# Engineering a nanobody against a YgjP-like metallopeptidase

The target was a bacterial YgjP-like metallopeptidase domain-containing protein.

Target sequence: MRKSAPEWQPLEQAVTSDIFRAEVEAWARRLGVNPREIHIRPMKRKWASCSSRGRLTFSTDLLHQPAEFRREVIVHELLHLKLPNHGRLFKALLKAYLKQGS

Starting nanobody, numbered sequentially along the chain: EVQLVESGGGVVQPGGSLRLSCAASGFTSDISYLYWYRQAAGIERELIASISSIDRPRYVDSVKGRFTISRDNSENTMYLQMNSLRAEDTGLYYCARANYDDTTGSWEKRYWGQGTLVTVSS

Computed backbone of the complex, before any changes:
């Protein structure tokens, strides 16, 4: 039934792309990373991806997701600028940063 | 090939309890965001609970205090404990998973189970 439109309704709090970009930049400063590029565009199968060259791409559908999920995706992708693998350090840092936003 | 399989649905009287399970298989990463949705007849599927990759749960107001989401990563299974059930809780319950795919370096959009029916009636 809903496999084509994985959206939150009606409790979703949408943000503009400018607000979302500001969130990404704020988190980048907090993590001490510098994304080379930040793109927000339609993506069919993905919420986000990070290239090896530091290009972050986020789905426009992410703008309509709950703030906590947006934050998880943002912090996760930014951490890949420091740590390419999901080892113990990556998971520990992810947990530490996401707990700060509680 | 990936799978999400719900179980634990059934018929229960108002005030009763049920525990739903969602077993995952075929996923290569244990970094994921997990969800329970429900769909009543004639209504769009609605999110009712989620649990983040750091095990932080969230609930919609209509179930808060009555439902508890949890997961056991060692068994690759998510649960929904439903207490103090009401007639309006009747519907199909779906689990969903937003997964990180290490091979593509990307967050994937949600995978869905097939649903398990919960009927709350006297």

All structures and binding effects were computed predictions, and none was measured.

## Step 1: K109Y

K109Y left predicted affinity essentially unchanged. In CDR3, lysine had formed a salt bridge with target D61 and a backbone hydrogen bond with target R45. Tyrosine kept the backbone bond, still lay against target K46 and W47, and hydrogen-bonded to D61, suggesting that positive charge was dispensable. The starting design remained the current lead.

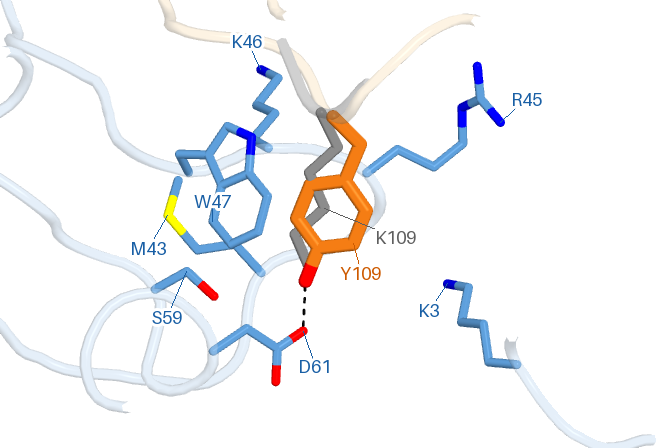
K109Y, with the old side chain gray, the new one orange, and target residues including R45, W47 and D61 blue. In every panel, a dashed line is a polar contact in that particular model; the text goes by what most predictions agree on, which may be fewer bonds.

## Step 2: S53T/E108L

S53T/E108L scored level with the current lead and was not kept. In CDR2, threonine preserved a hydrogen bond to target E72, though the backbone bond disappeared. In CDR3, position 108 lost its backbone bond to target W47, which leucine only grazed. Both losses appeared tolerable.

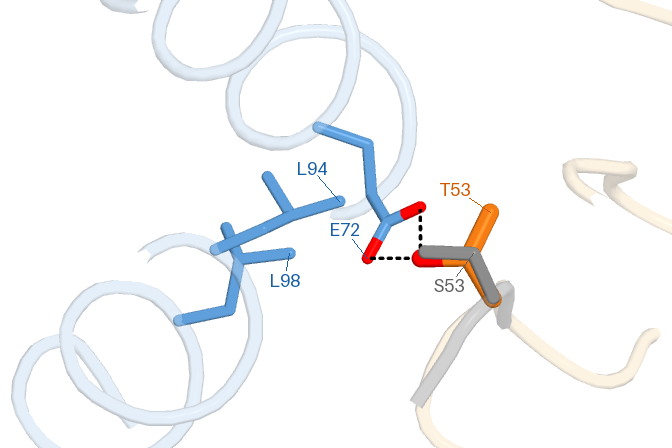
S53T near target E72, L94 and L98.

## Step 3: Y100F/K109P

The calculation strongly disfavored Y100F/K109P. No reliable complex emerged, so explanations were tentative. Phenylalanine lacked the hydroxyl available for bonding to target H80, while proline, without an amide hydrogen, may have disrupted CDR3's backbone pairing with target R45.

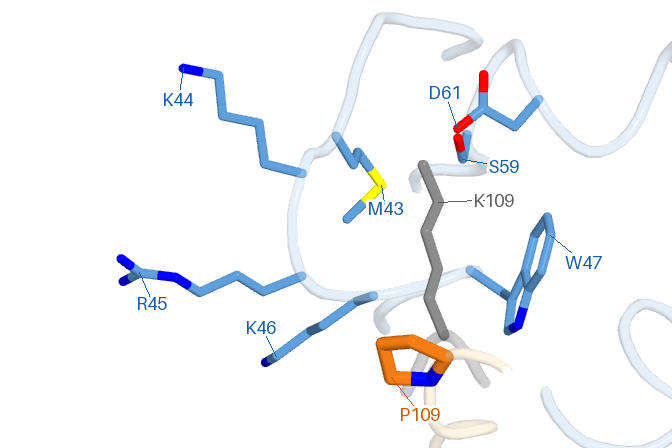
K109P beside target R45, K46, W47 and D61.

## Step 4: S53R/S106D

Predicted affinity decreased sharply with S53R/S106D, and the binder could not be placed with confidence. Arginine may have been too bulky where binder S53 had bonded to target E72. However, aspartate also added charge beside target K46 and S49, and the effects could not be separated.

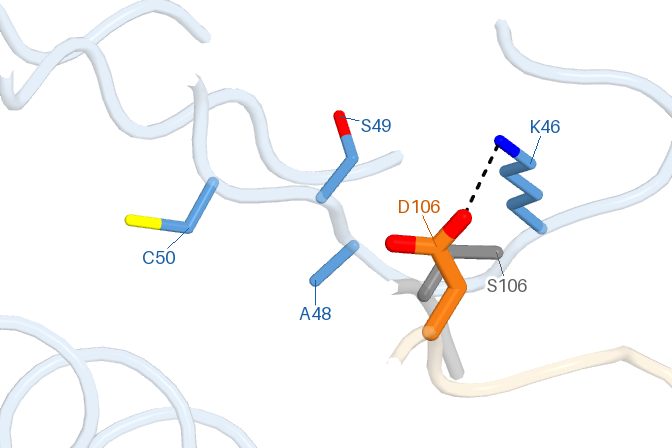
S106D near target K46, S49 and C50.

## Step 5: R58K

R58K made no appreciable difference in silico and was set aside. Lysine reproduced this CDR2 arginine's packing and salt bridge with target E68, so either positive side chain seemed adequate.

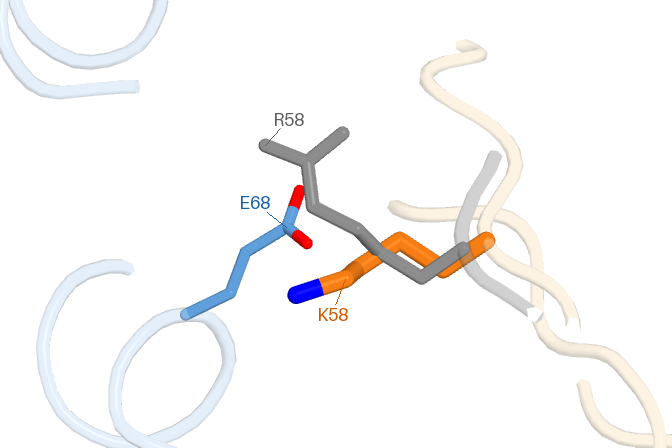
R58K beside target E68.

## Step 6: Y100S

Y100S outperformed the starting design in silico and became the current lead. The CDR3 tyrosine had rested against target H76, H80 and H86 and hydrogen-bonded to H80, whereas serine touched only H76. Binder I31 meanwhile shifted from target H76 to L94. These changes, mostly losses, did not explain the gain.

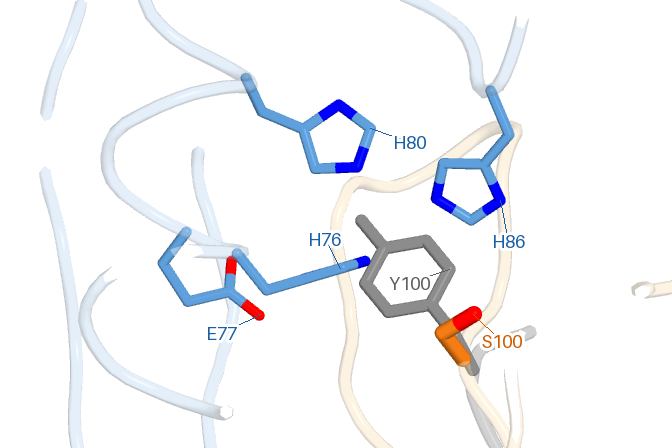
Y100S among target H76, H80 and H86.

## Step 7: G105D

G105D scored below the current lead. This CDR3 position kept its backbone bond with target C50, and aspartate added packing against target C50 and H80. The contacts showed no obvious defect, although partly burying a charge may have cost more than the packing returned.

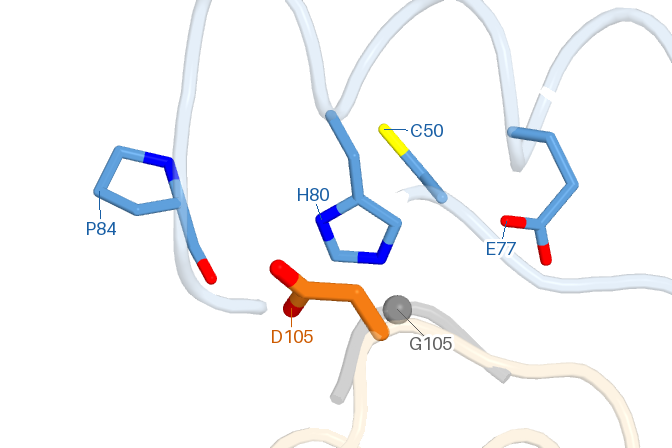
G105D near target C50, E77 and H80.

## Step 8: S53N/S106D

S53N/S106D was expected to hurt binding and was dropped. Asparagine still hydrogen-bonded to target E72. Aspartate replaced a hydrogen bond to target K46 with a salt bridge but approached target E77, and binder G105 lost its bond to target C50. Repulsion and weaker backbone pairing may have outweighed the new attraction, though neither edit was tried alone.

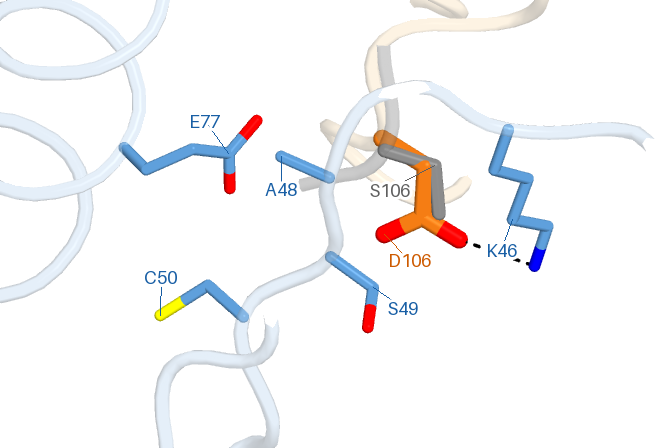
S106D with target K46, S49, C50 and E77.

## Step 9: D30S/W107F

D30S/W107F underperformed in silico. In CDR1, serine reduced the salt bridge with target K91 to a hydrogen bond. In CDR3, phenylalanine retained the backbone pairing with target W47 and A48 and similar packing, but binder G105 lost its bond to target C50. Either the missing charge or the smaller ring could have been responsible.

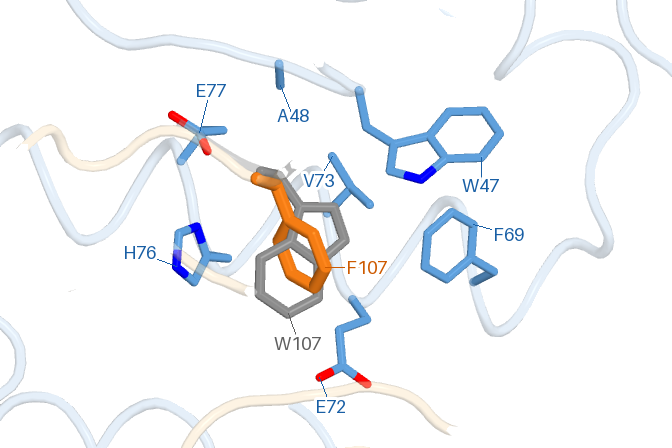
W107F among target W47, F69, V73 and H76.

## Step 10: Y33F/A98D

Predicted affinity increased with Y33F/A98D, and both edits joined Y100S in the current lead. In CDR1, phenylalanine kept tyrosine's contacts with target F69 and E72 and added E68. In CDR3, aspartate maintained alanine's contact with target F69 while reaching target W47 and hydrogen-bonding to it. An acceptor plausibly suited that tryptophan's indole NH, but the gain belonged to the pair.

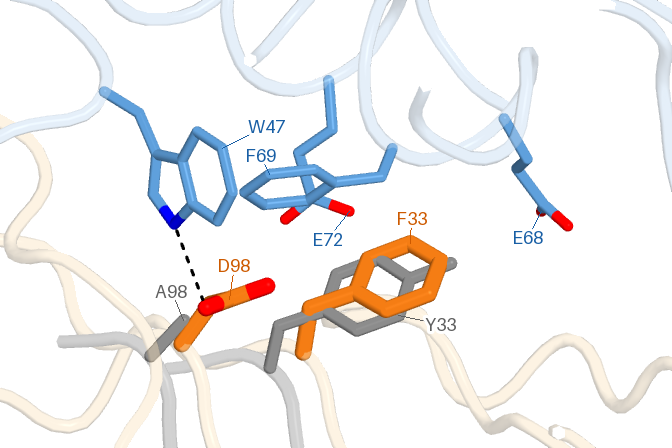
Y33F/A98D beside target W47, E68, F69 and E72.

## Step 11: S53R/R110K

S53R/R110K scored far below the current lead and gave no dependable structure. Binder S53 had bonded to target E72, while R110 in CDR3 had engaged target W47 and Q65. Together with step 4, this cast suspicion on arginine at position 53 without isolating it.

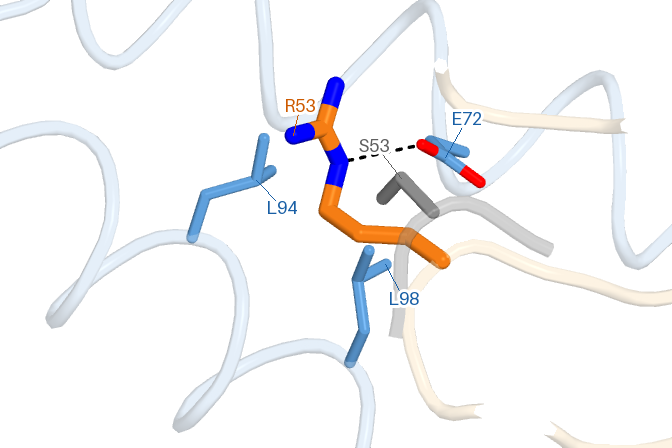
S53R near target E72, L94 and L98.

## Step 12: Y59A/D98V

Y59A/D98V was heavily disfavored by the calculation. Valine still touched target F69 but gave up aspartate's hydrogen bond and packing with target W47. Binder Y59 in CDR2 had made no stable target contact, and alanine only brushed target W8. Losing the W47 interaction was a plausible cause, as was losing tyrosine's support within the nanobody.

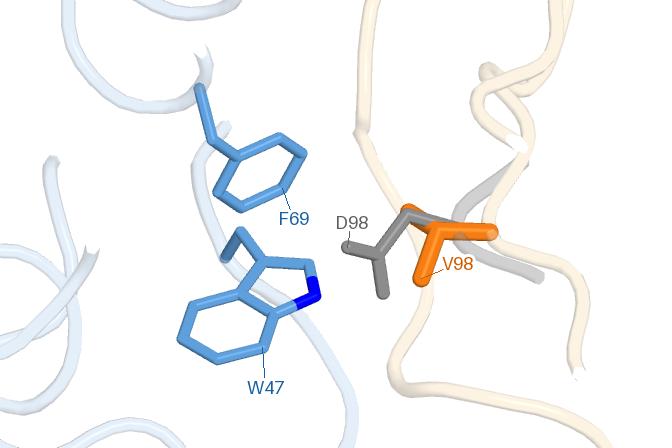
D98V beside target W47 and F69.

## Step 13: D101N/K109E

With D101N/K109E, predicted affinity decreased. CDR3 position 101 only skimmed target H86 before and after. Glutamate at 109 kept the backbone pairing with target R45 but lost the contacts with target M43, K46, W47 and D61. An acid probably suited the neighborhood of D61 less well than lysine or neutral tyrosine, though D101N may have contributed.

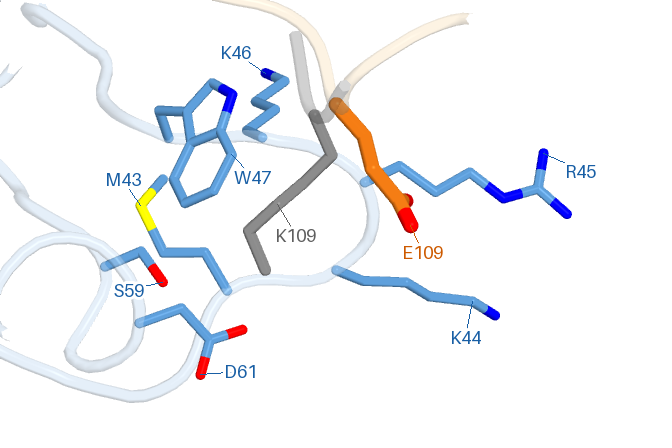
K109E near target M43, R45, W47 and D61.

## Step 14: R56F/S100Y

The calculation favored R56F/S100Y, and this variant became the current lead. In CDR2, arginine had bonded to the backbone of target L98, K99 and G101 while lying near the positive target R71. Phenylalanine shed those bonds and that likely repulsion, scarcely touching target E68.

Restored binder Y100 regained its contacts with target H80 and H86. Since serine had scored above tyrosine in step 6, relief of repulsion was an attractive explanation, but the surrounding sequence had changed and R56F was never tried alone.

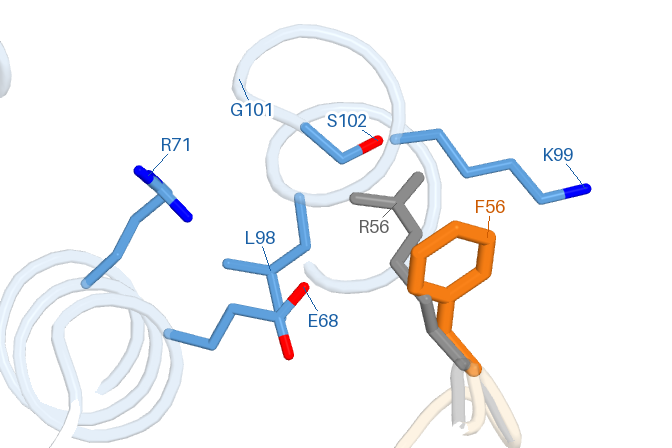
R56F with target E68, R71, L98, K99 and G101.

## Step 15: Y35E

Y35E was neutral in the calculation and was not carried forward. The CDR1 tyrosine had only brushed target P66 and F69, and glutamate made no lasting contact, suggesting a peripheral position.

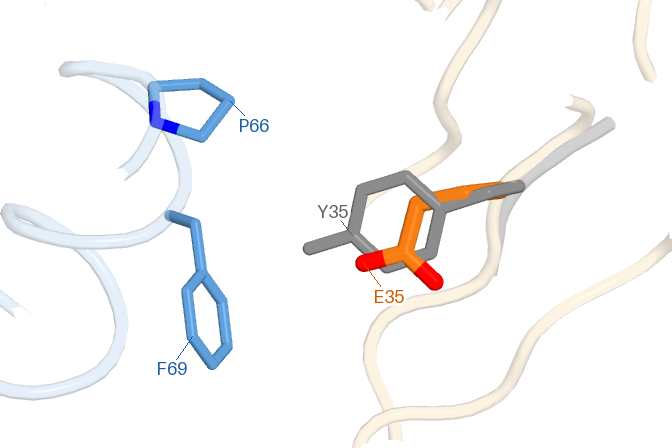
Y35E near target P66 and F69.

## Step 16: Y100F/K109P

Y100F/K109P greatly underperformed the current lead in silico. As in step 3, no trustworthy complex was obtained. The accumulated edits apparently could not offset the presumed disruption at target H80 and R45.

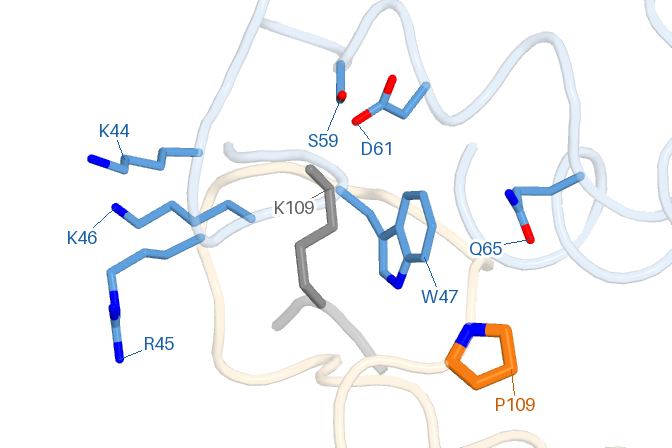
K109P laid onto the earlier design's pose, beside target R45, W47 and D61.

## The resulting design

The best design came from step 14 and scored far above the start, with a confidently predicted interface. It carried Y33F/R56F/A98D, position 100 having returned to tyrosine.

Final sequence: EVQLVESGGGVVQPGGSLRLSCAASGFTSDISFLYWYRQAAGIERELIASISSIDFPRYVDSVKGRFTISRDNSENTMYLQMNSLRAEDTGLYYCARDNYDDTTGSWEKRYWGQGTLVTVSS

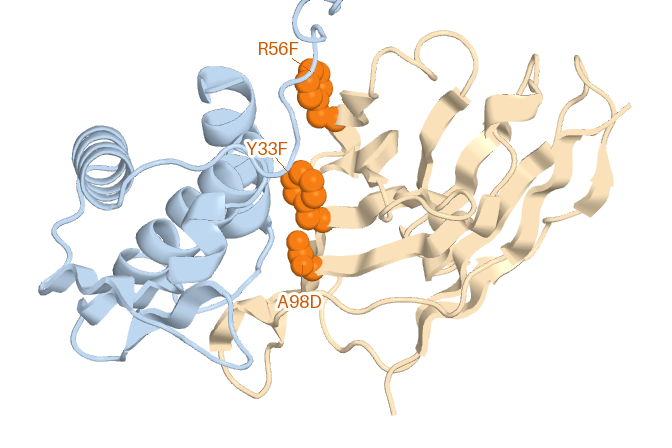
The whole final complex, with the target pale blue, the binder pale orange and side chains that differ from the start as orange spheres.

## What the predictions favored

The predictions favored a CDR3 that paired its backbone with the target's, through binder W107 at target W47 and A48 and binder K109 at target R45. Binder position 109 accepted lysine or tyrosine, both able to bond to target D61. Binder F33 and D98 were favored together, placing an aromatic ring against target F69 and an acceptor beside target W47. Tyrosine at binder position 100 engaged the target's histidines, although serine was also viable.

Around this core, the preferred binder had an acid at 30 for target K91, a small hydroxyl side chain at 53 for target E72, a positive residue at 58 for target E68, and an uncharged residue at 56 near target R71.

The calculations argued directly against aspartate at binder position 105. Evidence from paired edits also cautioned against proline or glutamate at 109, arginine at 53, aspartate at 106, valine at 98, and giving up D30 and W107 together.